A minibinder for a ParB C-terminal domain-containing protein: design notebook

The target is the Centromere-binding protein ParB C-terminal domain-containing protein from Pseudonocardiaceae.

Target sequence: MPDTTKPERPDDRRFTVFVRFPDEKTARRATPDGGTTRRKVHAAILTRAQAERVVELSRSYLDEHHPGSQVWIAPF

Starting binder sequence: GPPLYDLAFIQLAALFLDRYLASGLSPREAVEEIRRRIERRIRRRARSPREARAARRSAERFLRWLLRKAEEAAAQ

Folding the sequences together gives this model.
């Protein structure tokens, strides 16, 4: 992550990432420390670029190892 | 159930891999830094020694995949 904007505006961090595993009925949200949660209040609020990178790596891994998983970006 | 630790590991990689490579670490060095972060997370979050062992097995699978991807990217 080569660029960190200072000061970072709140508007730049408007996204969250969802993942739904094939054996679960509900999606989970990414958290700031790299975990998952079903609670919105604990979800990471990411810039578009951060969310896109998380989705890119997640899709690559999940397509290879856990086909049928879904991953996507949504507004916070 | 789903491999919940895999999502956490993907998010840690997404947040840090490019940063470590940009700072001059080799693919192996960058993945080792991510391994340290994964170990800290397992230590903080696993609720039993059995869960920790399962998470570490999952982490080894993930880290082997991640190293392969980082080395492929560096070769291009």
């Amino acid at each position: 992550m080569p660029d960190t904007t200072k000061p970072e505006r709140p508007d730049d961090r408007r996204f969250t990432v969802f993942v739904r595993f094939p054996d679960e009925k509900t999606a989970r949200r990414a958290t700031p420390d790299g975990g998952t949660t079903r609670r919105k209040v604990h979800a990471a609020i990411l810039t578009r670029a951060q969310a896109e990178r998380v989705v890119e790596l997640s899709r690559s891994y999940l397509d290879e190892h856990h086909p049928g998983s879904q991953v996507w970006i949504a507004p916070f | 159930g789903p491999p919940l630790y895999d999502l956490a590991f993907i998010q840690l990689a997404a947040l840090f891999l490019d940063r470590y490579l940009a700072s001059g670490l080799s693919p192996r060095e960058a993945v080792e830094e991510i391994r340290r972060r994964i170990e800290r997370r397992i230590r903080r979050r696993a609720r039993s020694p059995r869960e920790a062992r399962a998470a570490r097995r999952s982490a080894e699978r993930f880290l082997r995949w991640l190293l392969r991807k980082a080395e492929e990217a560096a070769a291009q």

Nothing here was tested at the bench: the structures, and every statement about binding, are a model's predictions.

1. The first change is A13G, in helix 1 of the binder. The parent, meaning the design each change is made on, has no reliably modelled position on the target, so what A13 touches is unknown. Glycine removes alanine's small methyl group and makes a helix more flexible. The A13G variant's predicted grip on the target is no tighter or looser than before. G13 has no dependable placement either, so the contacts offer no explanation. A13 stays.

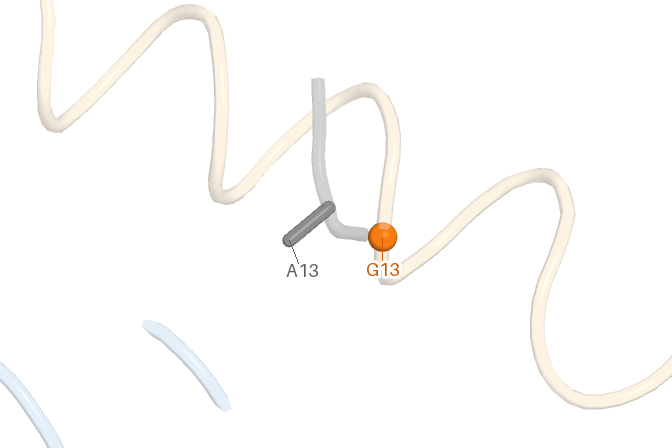
Close-up of A13G, with the old side chain in gray, the new one in orange and target residues in blue, though none is close enough to be drawn. In every panel, a dashed line is a polar contact in that particular model; a bond that most other predictions lack is treated as absent in the text.

2. S58L swaps a small polar side chain for a larger, greasy one in helix 3 of the binder. With the parent still unplaced, no contact can be assigned to S58. S58L leaves the predicted hold of the binder on the target, versus the parent, as it was. L58 gains no contact that can be trusted. Extra greasy surface helps only where it meets a partner, and none can be identified here. S58 stays.

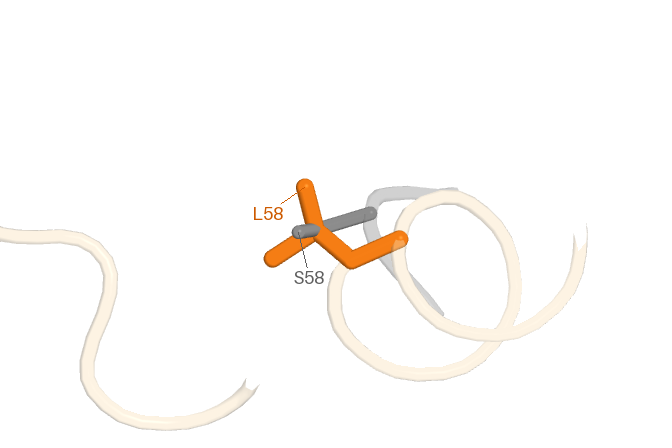
Close-up of S58L, with no target residue close enough to be drawn.

3. P2S + P3A replaces two neighboring prolines at the start of the binder, one in the leading loop and one at the beginning of helix 1. Proline is rigid; serine and alanine give the backbone more freedom. The contacts of P2 and P3 are unknown in the parent. There is reason to expect that P2S + P3A makes binding to the target neither stronger nor weaker. The new residues are not confidently placed, so the cause stays open. Both prolines remain.

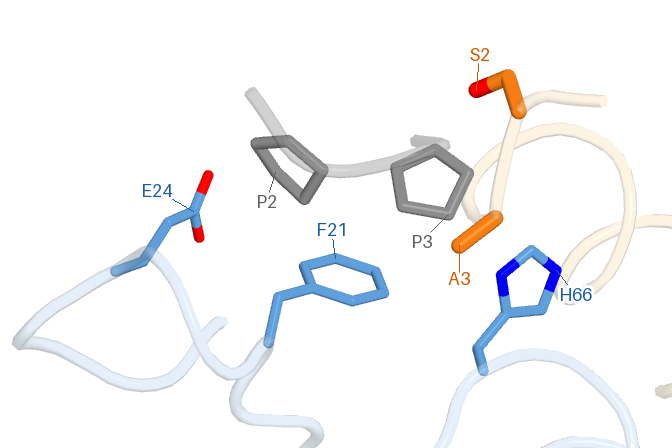
Close-up of P3A and P2S, with the target's F21, E24 and H66 drawn.

4. P3S + I10F + Q11W + R47K makes three changes in helix 1 and one in a loop. Two of them bring in large aromatic rings, while R47K keeps a positive charge. None of the four old residues has a known contact. Assessed P3S + I10F + Q11W + R47K; the binder is predicted to perform like the parent. There is still no trustworthy arrangement at the interface, so it cannot be said whether either ring finds a pocket. None of the four is carried forward.

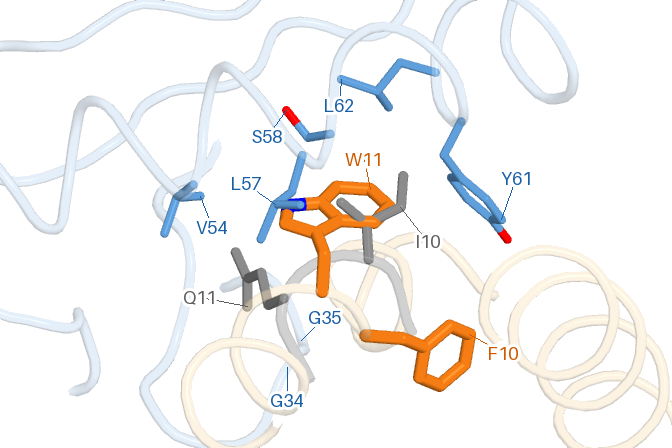
Close-up of Q11W and I10F, with the target's G34, G35, V54, L57, S58, Y61 and L62 drawn.

5. R45G, in helix 2, trades a long, positively charged side chain for none at all. What R45 reaches in the parent is not known. It seems, on prediction, that the R45G variant binds the target about as strongly as the parent. G45 is unplaced too, so this says little about whether a charge matters here: a contact that is not modelled cannot be seen to be lost. R45 stays.

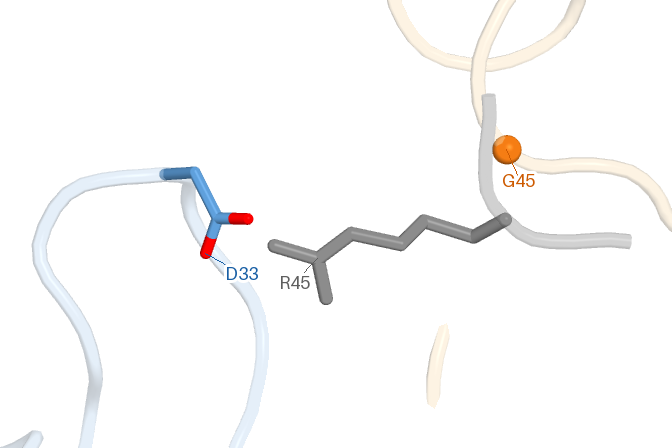
Close-up of R45G, with the target's D33 drawn.

6. L7F + A8P + F16L + E71L puts a phenylalanine and a proline side by side in helix 1, shrinks an aromatic residue further along that helix, and removes a negative charge from helix 3. The old residues have no known contacts. Grafting L7F + A8P + F16L + E71L onto the parent is predicted to improve its grip on the target. The complex now has a usable model: F7 lies against the target's V19, F21 and T36, and P8 against its G34 and G35, while L16 and L71 hold no lasting contact. The larger aromatic surface at F7 may help, but the four changes arrive together and cannot be ranked. All four join the parent.

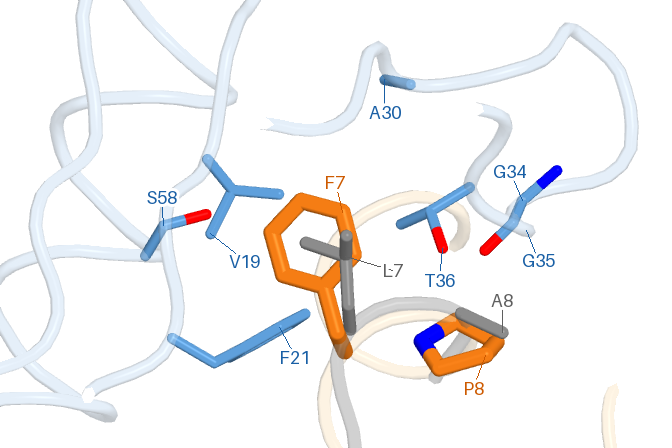
Close-up of L7F and A8P, with the target's V19, F21, A30, G34, G35, T36 and S58 drawn.

7. L12I + R45K makes two conservative swaps. In the parent, L12 in helix 1 only grazes the target's D33, and R45 in helix 2 forms a salt bridge with the same residue. The L12I + R45K variant's predicted grip on the target is tighter than before. K45 keeps the salt bridge and also rests against D33, I12 has no lasting contact, and the binder's P2 now meets the target's F21 and E24. Keeping a positive charge opposite D33 probably matters, though the pair does not show which change helps. Both are carried forward.

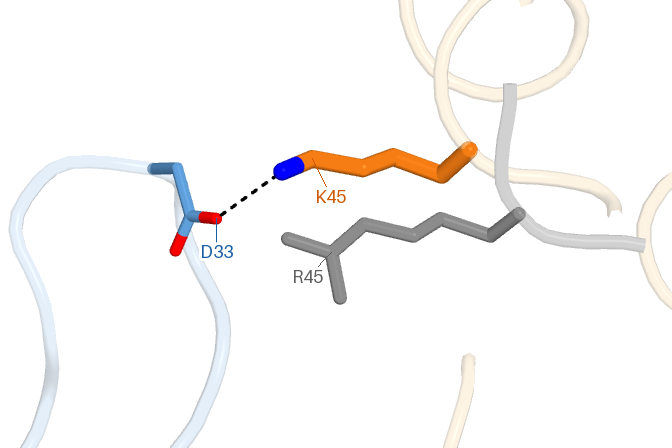
Close-up of R45K, with the target's D33 drawn.

8. P8L + Q11V + A14S + K45Y alters three helix 1 positions and one in helix 2. In the parent, P8 and Q11 both sit against the target's G34, A14 nestles among its R53, V54 and L57, and K45 pairs with D33. P8L + Q11V + A14S + K45Y leaves the predicted hold of the binder on the target, versus the parent, much looser. The dependable pose is gone, and no contact of the new residues can be read. Losing the positive charge that faces D33 is one plausible cost, but the other three changes may share the blame. The parent stands.

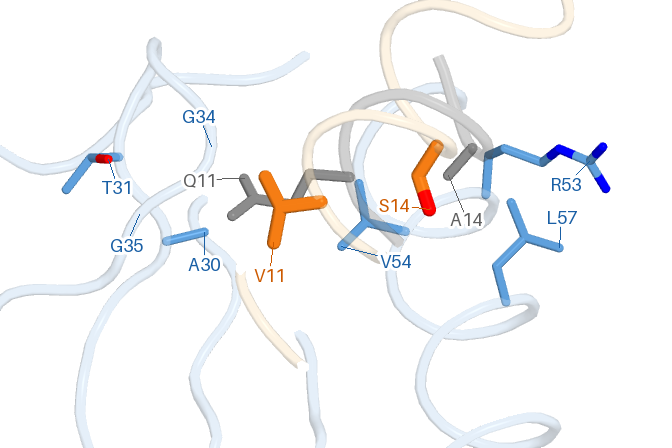
Close-up of Q11V and A14S, with the target's A30, T31, G34, G35, R53, V54 and L57 drawn.

9. F7D + P8F + A14V + L17I works entirely within helix 1. F7 covers the target's V19, A30 and T36; P8 sits on G34; A14 touches R53, V54 and L57; L17 just reaches R53. There is reason to expect that F7D + P8F + A14V + L17I makes binding to the target far weaker. The model no longer settles on a pose. A charged aspartate is a poor replacement for a ring resting on V19 and A30, which is a likely part of the loss, although the bundle does not isolate it. None of the changes is kept.

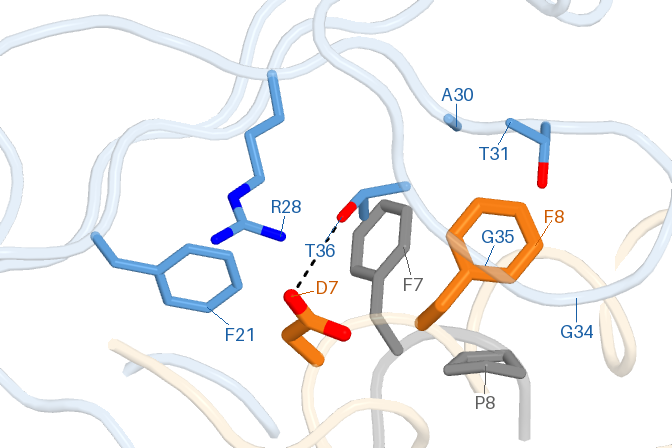
Close-up of F7D and P8F, with the target's F21, R28, A30, T31, G34, G35 and T36 drawn.

10. P3V + L15V + R41I + K69I spans all three helices. P3 packs against the target's H66, L15 against its Q50 and V54, and K69 lies loosely near S60 and E64. The side chain of R41, in helix 2, hydrogen-bonds to the backbone of D33. Assessed P3V + L15V + R41I + K69I; the binder is predicted to underperform the parent by a wide margin. No reliable contacts remain to compare. Isoleucine cannot make the hydrogen bond R41 made, which may contribute, as may the shorter side chain at position 15. The parent is unchanged.

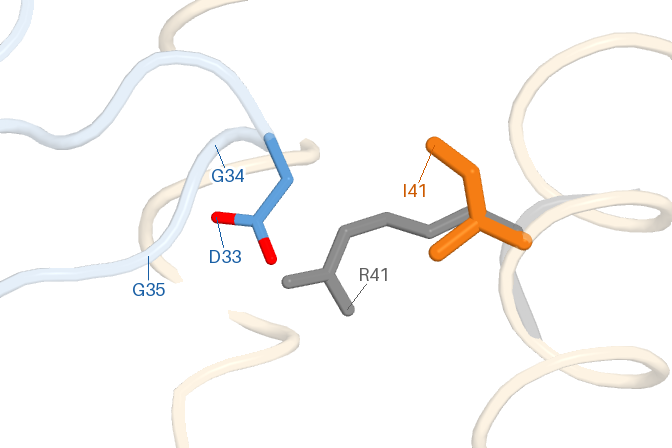
Close-up of R41I, with the variant laid onto the earlier design's pose and the target's D33, G34 and G35 drawn.

11. D6E + L66V is a gentle pair: one acid for another in helix 1, and a slightly smaller greasy residue in helix 3. D6 hydrogen-bonds to the target's Y61 and H66 and also packs on Y61; L66 lightly touches L57. It seems, on prediction, that the D6E + L66V variant binds the target less strongly than the parent. E6 keeps every contact D6 had, but V66 loses L57, and two contacts at the binder's start disappear, P2 with E24 and P3 with H66. Valine's smaller size may explain the loss at L57; the rest is unexplained. D6 and L66 stay.

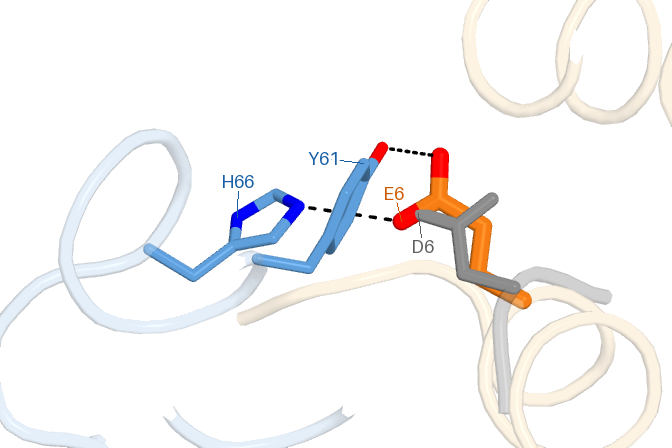
Close-up of D6E, with the target's Y61 and H66 drawn.

12. I10L + L15T changes two helix 1 residues that face the target. I10 fits among the target's L57, S58, Y61 and L62, while L15 packs on Q50 and V54. Grafting I10L + L15T onto the parent is predicted to loosen its grip on the target. The pose becomes unreliable, so new contacts cannot be listed. Threonine is smaller and more polar than leucine, which probably suits the spot beside V54 less well; I10L keeps the size and greasiness but changes the shape. Neither is kept.

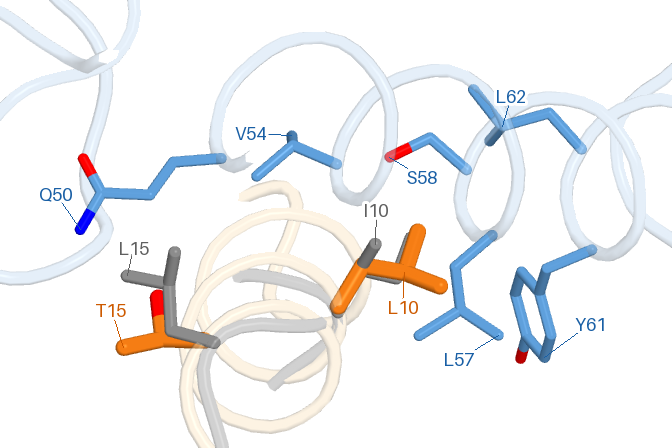
Close-up of I10L and L15T, with the target's Q50, V54, L57, S58, Y61 and L62 drawn.

13. A14S + L15R brings polarity to two adjacent helix 1 positions. A14 touches the target's R53, V54 and L57, and L15 rests on its Q50 and V54. The A14S + L15R variant's predicted grip on the target is looser than before. Again no dependable pose survives. An arginine in place of L15 puts a positive charge in the neighborhood of the target's own R53, a likely penalty, but A14S cannot be cleared or blamed separately. Both old residues remain.

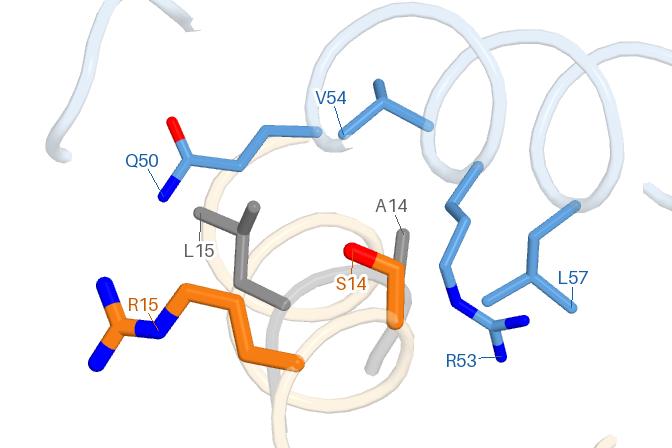
Close-up of A14S and L15R, with the target's Q50, R53, V54 and L57 drawn.

14. F7L + R41M + K45D + W65F touches all three helices. F7 covers the target's V19, A30 and T36; R41 hydrogen-bonds to the backbone of D33; K45 forms a salt bridge with D33; W65, in helix 3, packs on L57, S60, Y61 and H65 and hydrogen-bonds to E64. F7L + R41M + K45D + W65F leaves the predicted hold of the binder on the target, versus the parent, far looser. The modelled pose is lost. Placing an aspartate opposite the target's D33 sets like charges against each other, a probable cost among several possible ones. Nothing is carried forward.

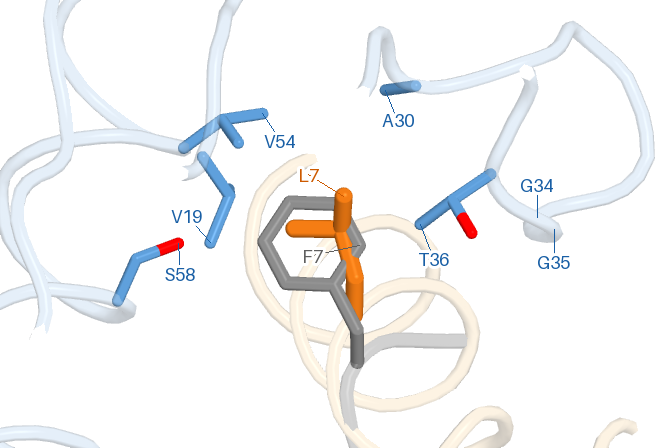
Close-up of F7L, with the target's V19, A30, G34, G35, T36, V54 and S58 drawn.

15. P8A is a single change in helix 1, and it restores the residue the starting design had there. In the parent, P8 sits on the target's G34. There is reason to expect that P8A makes binding to the target far stronger. A8 still sits on G34. Elsewhere the binder's G1 gains a backbone hydrogen bond to H66, L4 reaches T36 and F7 reaches F21, while P2 loses F21 and E24 and A14 loses L57. Alanine generally suits a helix better than proline, so a better-formed helix 1 is a reasonable inference. P8A joins the parent.

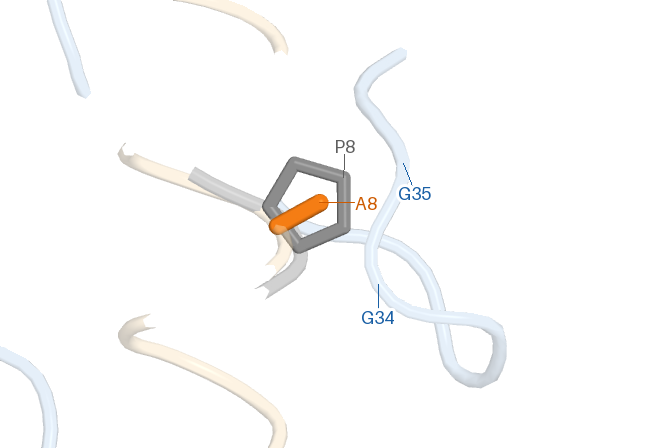
Close-up of P8A, with the target's G34 and G35 drawn.

16. F7Y + D18S again works in helix 1. F7 now packs against the target's V19, F21, A30, T36 and V54, and D18 forms a salt bridge with R53. Assessed F7Y + D18S; the binder is predicted to underperform the parent by a large margin. The confident pose vanishes. Tyrosine keeps the ring but adds a polar hydroxyl in largely greasy surroundings, and serine carries no charge to pair with R53. Either could hurt, and the pair does not separate them. F7 and D18 stay.

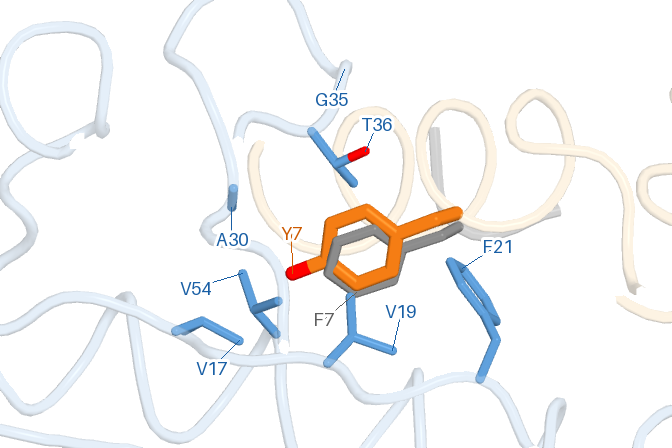
Close-up of F7Y, with the target's V17, V19, F21, A30, G35, T36 and V54 drawn.

17. P2L + A8K + R19E + F62Y mixes four kinds of change. P2, in the loop, grazes the target's H66; A8 sits on G34; R19, in helix 1, brushes Q50; F62, in helix 3, packs on Y61 and hydrogen-bonds to it through its backbone. It seems, on prediction, that the P2L + A8K + R19E + F62Y variant binds the target far less strongly than the parent. K8 touches G34 and G35, and Y62 still packs on Y61 but without the backbone bond; L2 and E19 hold nothing lasting. D18 now packs on R53 and W65 on L57, yet G1 loses its bond to H66 and K45 its salt bridge with D33. Those lost polar contacts may matter, but no one change can be held responsible. All four are dropped.

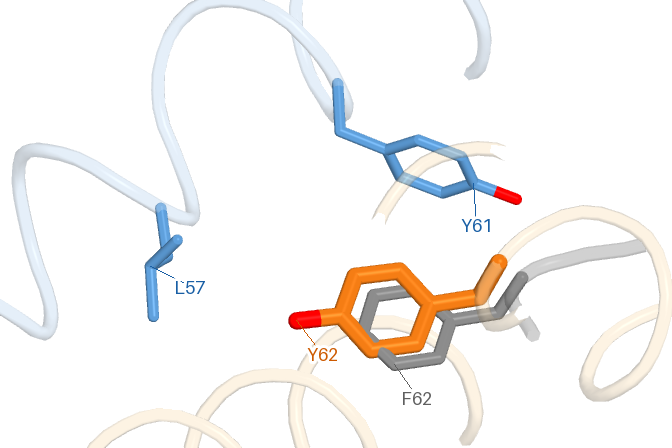
Close-up of F62Y, with the target's L57 and Y61 drawn.

18. G1S + P3S + L4D + Q11F rebuilds the start of the binder and one position deeper in helix 1. G1 makes a backbone hydrogen bond to the target's H66, P3 packs on F21 and H66, and L4 on F21 and T36. Q11 packs on A30 and G34, and its side chain hydrogen-bonds to the backbone of G34 and G35. Grafting G1S + P3S + L4D + Q11F onto the parent is predicted to loosen its grip on the target greatly. D4 gains a salt bridge with R28 and a hydrogen bond to T36, F11 spreads over A30, P32, G34, L46 and V54, and A8 bonds backbone to backbone with G34. S1 holds nothing lasting, and S3 keeps only F21. Phenylalanine cannot replace Q11's side-chain hydrogen bonds, a possible cost, but the contacts do not fully explain so large a drop. The parent stands.

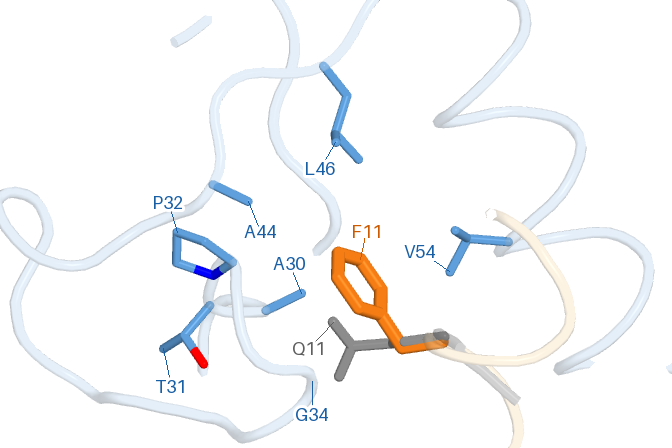
Close-up of Q11F, with the target's A30, T31, P32, G34, A44, L46 and V54 drawn.

The best design overall is the one from paragraph 15. It differs from the start by L7F, L12I, F16L, R45K and E71L, and is predicted to bind far better than the start does.

Final binder sequence: GPPLYDFAFIQIAALLLDRYLASGLSPREAVEEIRRRIERRIRRKARSPREARAARRSAERFLRWLLRKALEAAAQ

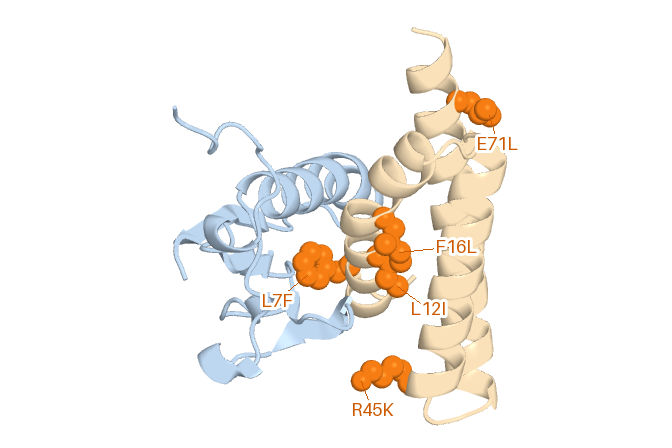
The whole final complex, with the target in pale blue, the binder in pale orange and the side chains that differ from the start as orange spheres.

What this target wants, as far as the predictions go, is a helix 1 that is greasy where it meets greasy residues and polar only at selected points. Position 7 favors phenylalanine, against the target's V19, F21, A30, T36 and V54; aspartate, leucine and tyrosine all appear in much weaker variants, though always with other changes. Position 8, beside G34, favors alanine. Its gain over proline is the one clear single-change lesson, while leucine, phenylalanine and lysine there occur only in losing groups. I10 suits the patch formed by L57, S58, Y61 and L62, A14 fits beside R53 and V54, and L15 covers Q50; the replacements tried against a confident pose all come in weaker combinations.

The polar points are just as specific. Q11 reaches the backbone of G34 and G35, D18 pairs with R53, and D6 meets Y61 and H66. In helix 2, R41 and K45 both serve D33, so position 45 calls for a positive charge. In helix 3, F62 and W65 offer aromatic surface to Y61. The predictions favor keeping these features, and avoiding proline at position 8, a negative charge at position 45, and polar or charged replacements at positions 7 and 15. They also caution against counting contacts alone, since a variant can gain several and still be expected to bind far less well. Most of this rests on changes made together, so single changes at positions 7, 11, 18 and 45 would teach the most next.